# Shaping a minibinder against a Mycolicibacterium AAA ATPase

The starting design is an 83-residue minibinder that lays two helices against an Orc1-like AAA ATPase domain-containing protein from Mycolicibacterium.

Target sequence: MHLAWPLVGRAQEMRVIEAAIADPALSGIVIGGMAGVGKSRIARDVLASAASKGYPTRWAVATSSARKLPAGAFAEWAESTAIDSLQLVRGIVRRLTAASPDAPTVIGVDDVALLDDLSTFVVHHIAQRRAAKLVLTVRSGEPIPAATQEIWRNGQFDRLDLQPLSQREITTLLMQTLGGPVDPDAVRRMWALTRGNVLYLRNIVEQEVADGRLADHHGHWRWVGDPVIPSGLLEMVESRLSTLPAPVSEVIDTLAVSEPLELASLTRITSAAAVEDAETRGLVTLNSVDGRVEVRVAHPLYGEVRKLRAPATRLRRLRGLVACDLADCDDGNDLRTVVRRAVLTLDSDLEPDPHLLVTAAGIG

Starting binder: GKKEYERKLELLEMQLELVEKIIPKTNRQIRRLRREGPTGENKRKIREFKRNRKQYRKYRRELRREVRDTRIRIVELEAMEEQ

Backbone model:
Amino acid sequence: MHLAWPLVGRAQEMRVIEAAIADPALSGIVIGGMAGVGKSRIARDVLASAASKGYPTRWAVATSSARKLPAGAFAEWAESTAIDSLQLVRGIVRRLTAASPDAPTVIGVDDVALLDDLSTFVVHHIAQRRAAKLVLTVRSGEPIPAATQEIWRNGQFDRLDLQPLSQREITTLLMQTLGGPVDPDAVRRMWALTRGNVLYLRNIVEQEVADGRLADHHGHWRWVGDPVIPSGLLEMVESRLSTLPAPVSEVIDTLAVSEPLELASLTRITSAAAVEDAETRGLVTLNSVDGRVEVRVAHPLYGEVRKLRAPATRLRRLRGLVACDLADCDDGNDLRTVVRRAVLTLDSDLEPDPHLLVTAAGIG
Amino acid sequence: GKKEYERKLELLEMQLELVEKIIPKTNRQIRRLRREGPTGENKRKIREFKRNRKQYRKYRRELRREVRDTRIRIVELEAMEEQ
């Protein structure tokens, strides 16, 4: 089952990138954004558009395997006669920027922060000499090597930060991809699960269509039943989360079982330093509600993955800790707090509390 | 507005989650008491668990309805904001 996914909701971003390519004062543009937001797709589409207008185009991708080779991302343009790094770099630059004098070459470099040192130097050299127009992508929320940042430090580049799709944009995307109207509740549920991340959206939609839970009912697409997180998506999210320091992981696990949680409660249960670190990494969001600060994981799938993969005894303990903290701070006036305590207590390491369950369930 | 209904939906979903977890736990307690044997005390406890389970099932149906209605209302409000 192969769906064709059009580029939707990116017309203004396309114009910004195209303007940067056309501007003789700029070496190019840096496209930032979180993983899976569509940076590579828009960069490829812009290159396709540039090619249709007569620009020579080149596309290079930084990968872990290519990083093991000197200038590996540009190996396709390497000359076999090069005997040292200088000759290698010169040959690559010459071939990448060929035909530049009359129509500048447009060079896309995907995940530019992953380049090896020589490849980084190639890109920096092209930018410094304005030998071609560069369209670079970089992941937000991850460290960028100093050498990579040097490429755009002197203001020769425009910047575009690509945001996830809105719910309206997801509606349009799904209608075009599936070939018909989609039930508004299905769109809302898809938005809630993916928060507009196109990579997550594609993975979930393709699986749900293939499995029949998302299906066409007399000209309208309906999503029936509970979605299943695709195993590839689960592994991708887990891979990112498994590299976190233990204190940061504890913040994420606490929120996974208890969000939204007041910042004060989260800090008491974990630590101020761990919460600050999680925030700096873009793993949590803070919202002010009625003079209180509430904390959530930055993406709902982070919580879902941790609930599936974290040690069960750890999650039971954290549920108990949050339930006790809420009980100690409870002024007795808020049904939401009572219900939250009941849910947490039920699957925690605490003793059952029948009175709490009756109150929370509203059985009178 | 829309934010009030979103907060209501969160509460309803938490209550539904609670009830969905209580019912299987109640079933397990009934099965455990049956395996222990038909003492008078155990029979009395089983009847109480069954009575509570009936109430939880009724409330689950009501919560499912309220969740559905609240979700529909949020979609309607989102459509109005786009106008």

On binder helix 1, L11, M14, Q15 and L18 follow the target helix from R336 to V343, while the binder's K21 and K25 form salt bridges with target D347. Helix 2 sets Y56 and Y59 against target I363 and A361, and farther along places R71 and V75 by target R188.

All structures and outcomes here are computed, and none was measured in a laboratory. Each design is compared with the template, meaning the best design so far.

## 1. I22W/Q55Y

Does I22W/Q55Y give better predicted affinity than the starting template has?

Prediction: No, far poorer. Binder I22 only grazes target L346 and L357, and binder Q55 has no lasting contact. With both made aromatic, the binder cannot be placed reliably. Crowding is plausible, but neither mutation can be blamed separately.

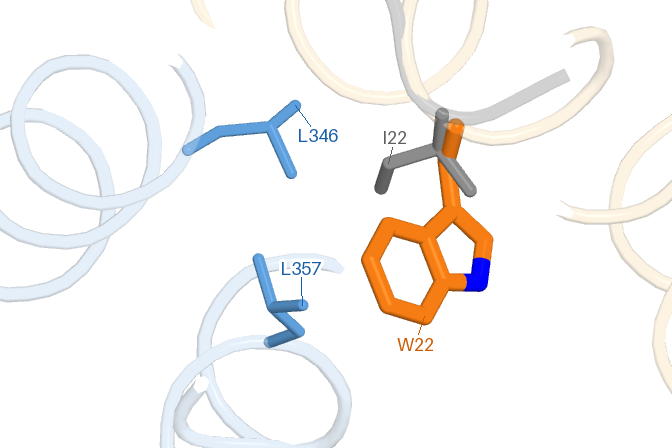
I22W beside target L346 and L357, with the old side chain gray, the new one orange and target residues blue. In every panel, a dashed line is a polar contact in that particular model; only those that persist from model to model count as bonds in the text.

## 2. K25W

Is K25W predicted to improve on the template?

Prediction: Yes, an improvement. This helix 1 position gives up its salt bridge with target D347, keeps L346 and reaches P352 and L357. The broad indole probably suits this nonpolar patch better than lysine does. Elsewhere, binder Y59 loses its hydrogen bond to the backbone of target A361. K25W joins the template.

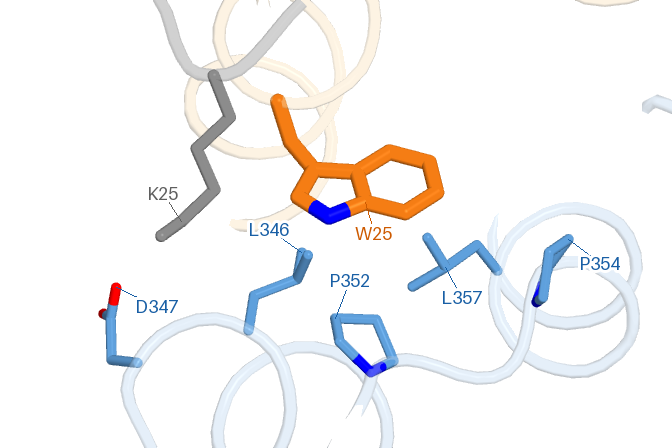
K25W with target L346, D347, P352, P354 and L357.

## 3. E82Q

Would E82Q be preferred over the template for engaging the target?

Prediction: No, neither is expected to bind better. E82, at the end of binder helix 2, has no steady partner, and glutamine merely brushes target R168. The template keeps E82.

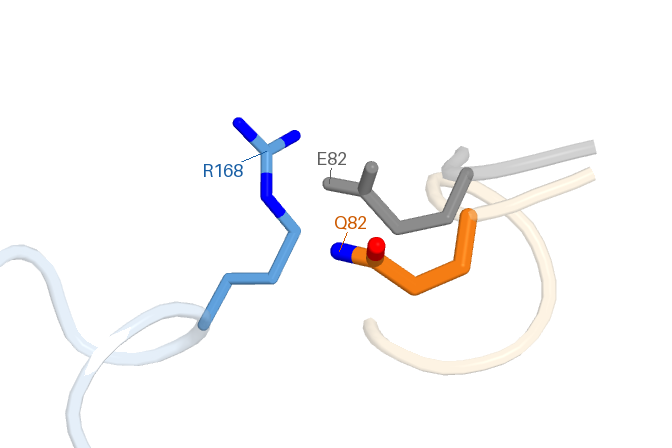
E82Q near target R168.

## 4. L11Y

Is L11Y modelled as worse at binding than the template?

Prediction: Yes, far worse. Binder L11 rests against target R336, whereas the tyrosine design finds no dependable binding position. The larger, polar-tipped ring may not fit where these helices meet.

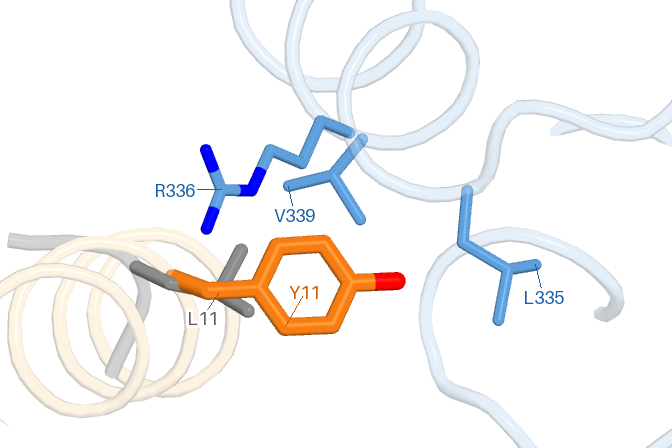
L11Y with target L335, R336 and V339.

## 5. L11E/Q55W

Would L11E/Q55W be expected to mature affinity?

Prediction: No, it erodes predicted affinity severely. In the template, binder L11 meets target R336 and binder Q55 now lies against target I363. The mutant's placement is too uncertain to read contacts from. Charge at 11, bulk at 55 or both could be responsible.

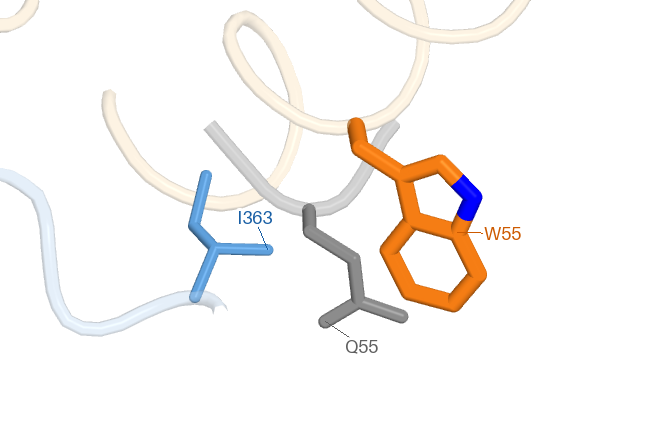
Q55W beside target I363.

## 6. K8Q

What would you expect from K8Q?

Prediction: Expect weaker binding. K8 on binder helix 1 has no persistent contact, and glutamine only skims target R336. The contacts do not explain the decline.

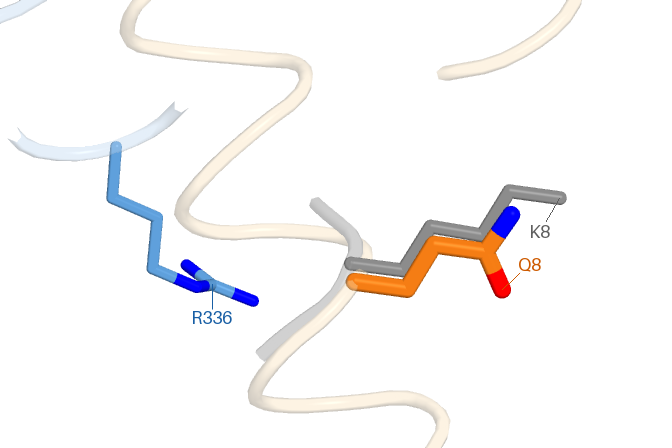
K8Q near target R336.

## 7. Y59R

Does Y59R give better computed affinity than the template has?

Prediction: Yes, better. Tyrosine on binder helix 2 leans on target A361. Arginine instead hydrogen-bonds to that residue's backbone and lies along target I363, so a long, flexible donor seems well matched here. Binder Q15 also gains a hydrogen bond to the backbone of target A360, although some helix 1 packing on target V339 and V343 goes. Y59R joins the template.

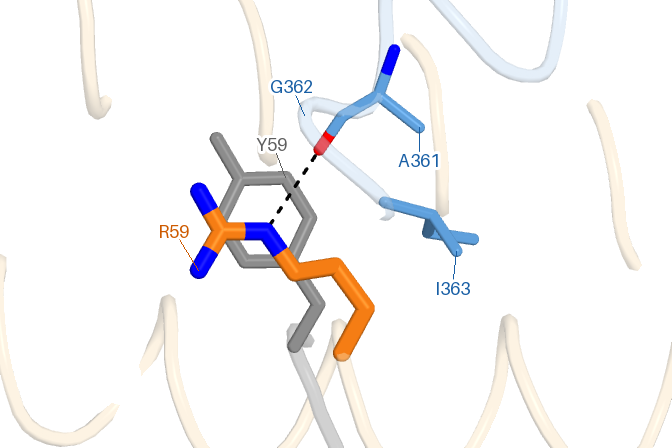
Y59R with target A361, G362 and I363.

## 8. K21E/Y56K

Is K21E/Y56K predicted to be an improvement?

Prediction: No, a large step backward. At binder position 21, glutamate removes the salt bridge with target D347 and may repel it. At 56, lysine keeps target A361 and I363 but loses tyrosine's contact with V358. Binder W25 also parts from target L357. Either mutation could account for much of the damage.

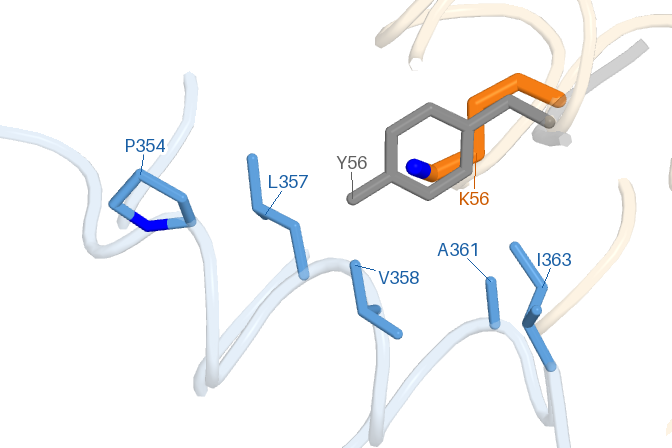
Y56K with target P354, L357, V358, A361 and I363.

## 9. R7S

Would R7S be preferred over the template?

Prediction: No, modelled binding is about equal. Both residues at binder position 7 make a backbone hydrogen bond to target R336, which may be why the long side chain is dispensable. Serine adds a further hydrogen bond to R336 without evident benefit, and R7 stays.

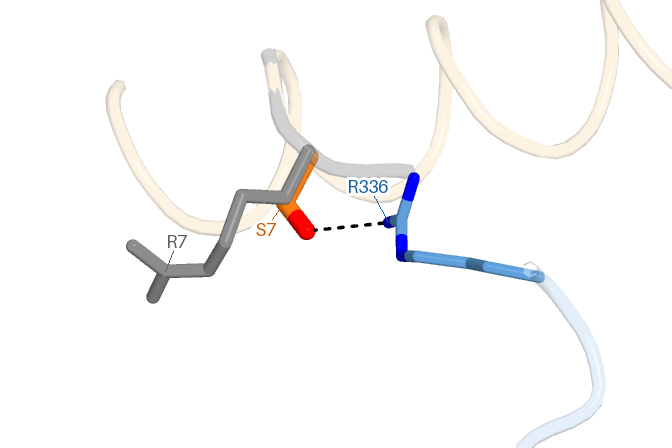
R7S beside target R336.

## 10. L11D

Is L11D expected to bind worse than the template?

Prediction: Yes, worse. Aspartate trades leucine's packing against target L335 and R336 for a salt bridge with R336. Meanwhile binder R7 loses its backbone hydrogen bond, and binder M14 and Q15 lose their packing on target R340 and V339. As the earlier designs at 11 also suggest, leucine probably helps seat helix 1.

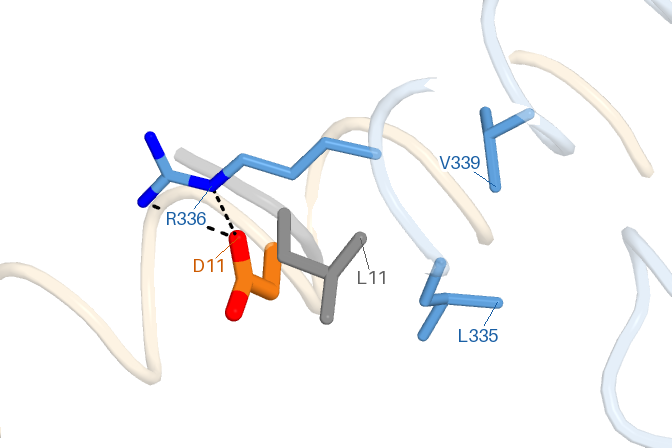
L11D with target L335, R336 and V339.

## 11. R59M

Would R59M count as a predicted affinity-maturing mutation?

Prediction: No, computed affinity falls sharply. Methionine touches target A361 and I363 but cannot donate arginine's hydrogen bond to the A361 backbone. The bond from binder Q15 to target A360 disappears too. Length and packing alone appear insufficient.

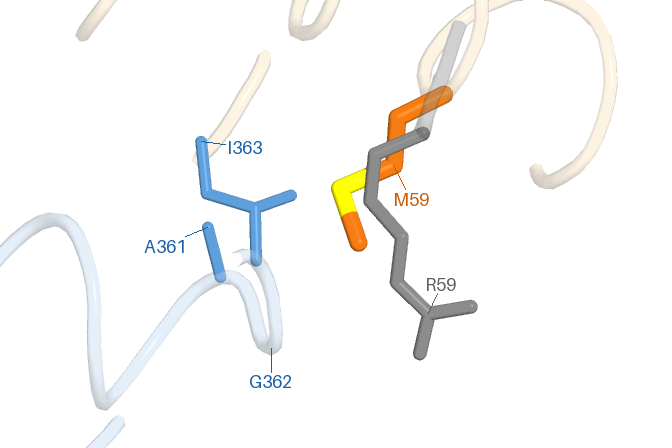
R59M with target A361, G362 and I363.

## 12. W25Y/R73I

What should happen with W25Y/R73I?

Prediction: Expect roughly unchanged binding. Tyrosine at binder position 25 retains target L346 and P352 but not L357, so a smaller aromatic ring seems adequate. Position 73 on helix 2 makes no regular contact as either residue. Neither mutation is kept.

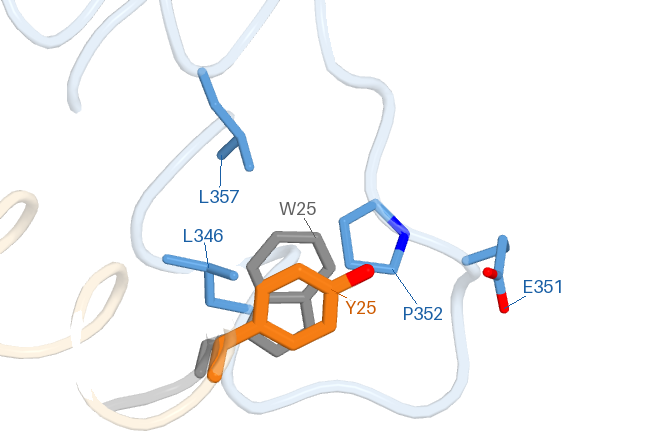
W25Y with target L346, E351, P352 and L357.

## 13. W25V/R59T

Does W25V/R59T give better predicted affinity than the template has?

Prediction: No, far poorer. Valine loses tryptophan's hold on target L346, P352 and L357. Threonine lacks arginine's hydrogen bond and scarcely reaches target A361 and I363. Both side chains look too short, though their effects cannot be separated.

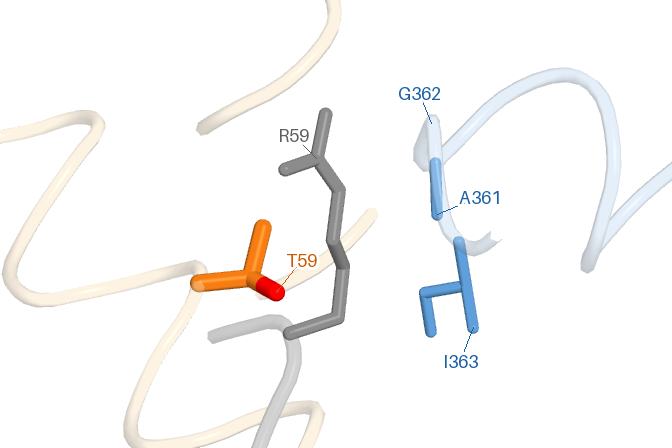
R59T with target A361, G362 and I363.

## 14. E10D

Is E10D predicted to improve on the template?

Prediction: No, it is roughly equal. Either acid at this helix 1 position forms a salt bridge with target R336, so the shorter reach appears sufficient. The template keeps E10.

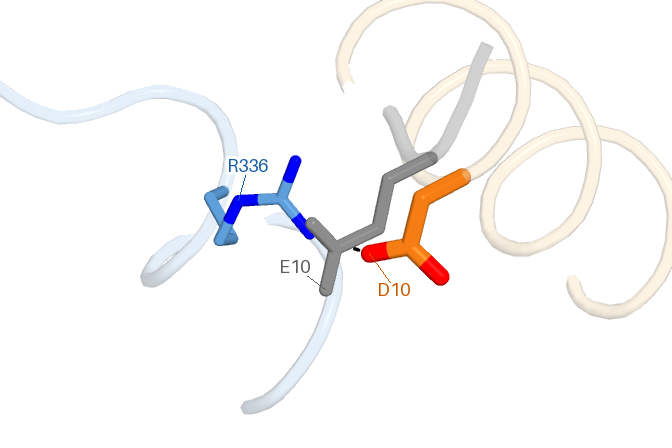
E10D beside target R336.

## 15. R59V

Would R59V be preferred for engaging the target?

Prediction: No, the template is expected to bind better. Valine preserves contact with target I363 but loses the hydrogen bond to A361, again pointing to that bond's value. The contacts leave it unclear why valine costs less than methionine.

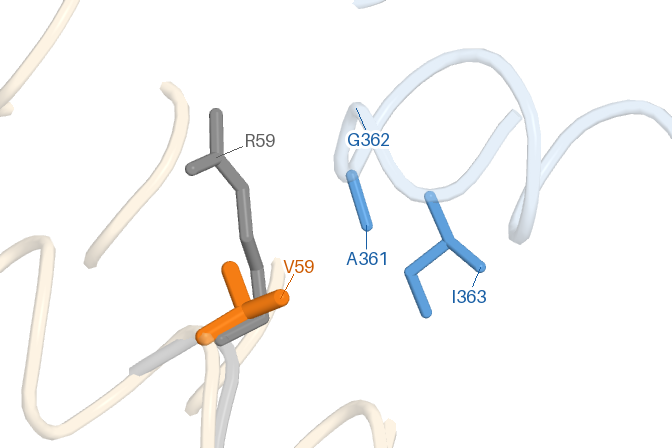
R59V with target A361, G362 and I363.

## 16. I22A/R71W

Is I22A/R71W modelled as worse at binding than the template?

Prediction: No, it is better. R71 on binder helix 2 holds a positive charge close to target R188. Tryptophan removes that likely repulsion and spreads across target Q167, P184, V187, R188 and W191. At binder position 22, alanine gives up isoleucine's packing on target L357 and only grazes L346.

Elsewhere, binder K2 and E6 gain hydrogen bonds to target Q167, and binder R7 gains a salt bridge with target D290. The contacts make W71 a plausible contributor, but neither mutation is tried alone. Both are kept.

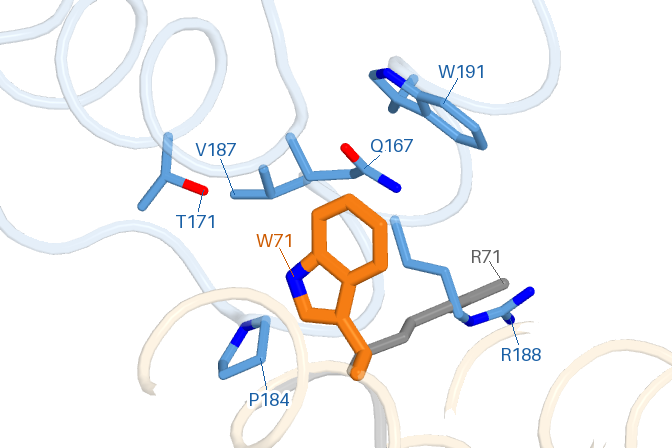
R71W, with the old binder laid onto the new pose, among target Q167, T171, P184, V187, R188 and W191.

## What the target wants

The best design overall is I22A/K25W/Y59R/R71W. Its predicted binding is far better than the starting design's, and its interface is modelled with confidence.

Final binder: GKKEYERKLELLEMQLELVEKAIPWTNRQIRRLRREGPTGENKRKIREFKRNRKQYRKRRRELRREVRDTWIRIVELEAMEEQ

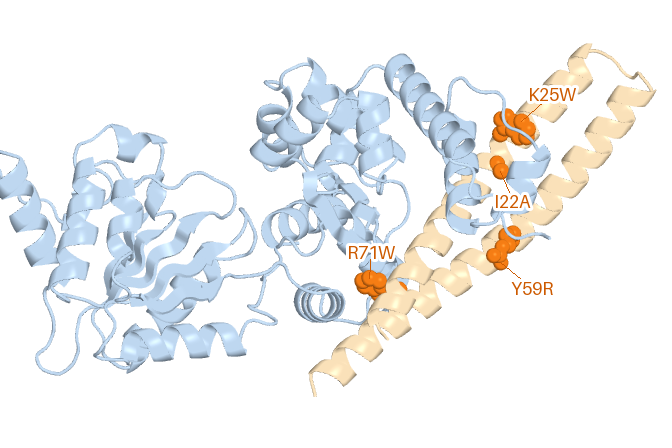
The whole final complex, with the target pale blue, the binder pale orange and side chains that differ from the start as orange spheres.

On binder helix 1, the predictions favor leucine at 11 against target L335, R336 and V339, and an aromatic ring at 25 over target L346 and P352. Binder M14 and L18 pack between these sites, though neither is varied. On helix 2, they favor arginine at 59, which can hydrogen-bond to the backbone of target A361.

Paired mutations give less direct support for keeping binder K21 opposite target D347 and binder Y56 against target V358. Tryptophan at 71, facing the target patch from P184 to W191, is favored in combination with alanine at 22. Binder positions 7, 10, 73 and 82 tolerate the substitutions tried.

The predictions argue against tyrosine or an acid at binder position 11, even when a salt bridge results, against glutamine at 8, and against purely nonpolar side chains at 59. Large aromatics at 22 or 55 and valine at 25 also deserve caution, although each appears only alongside another mutation.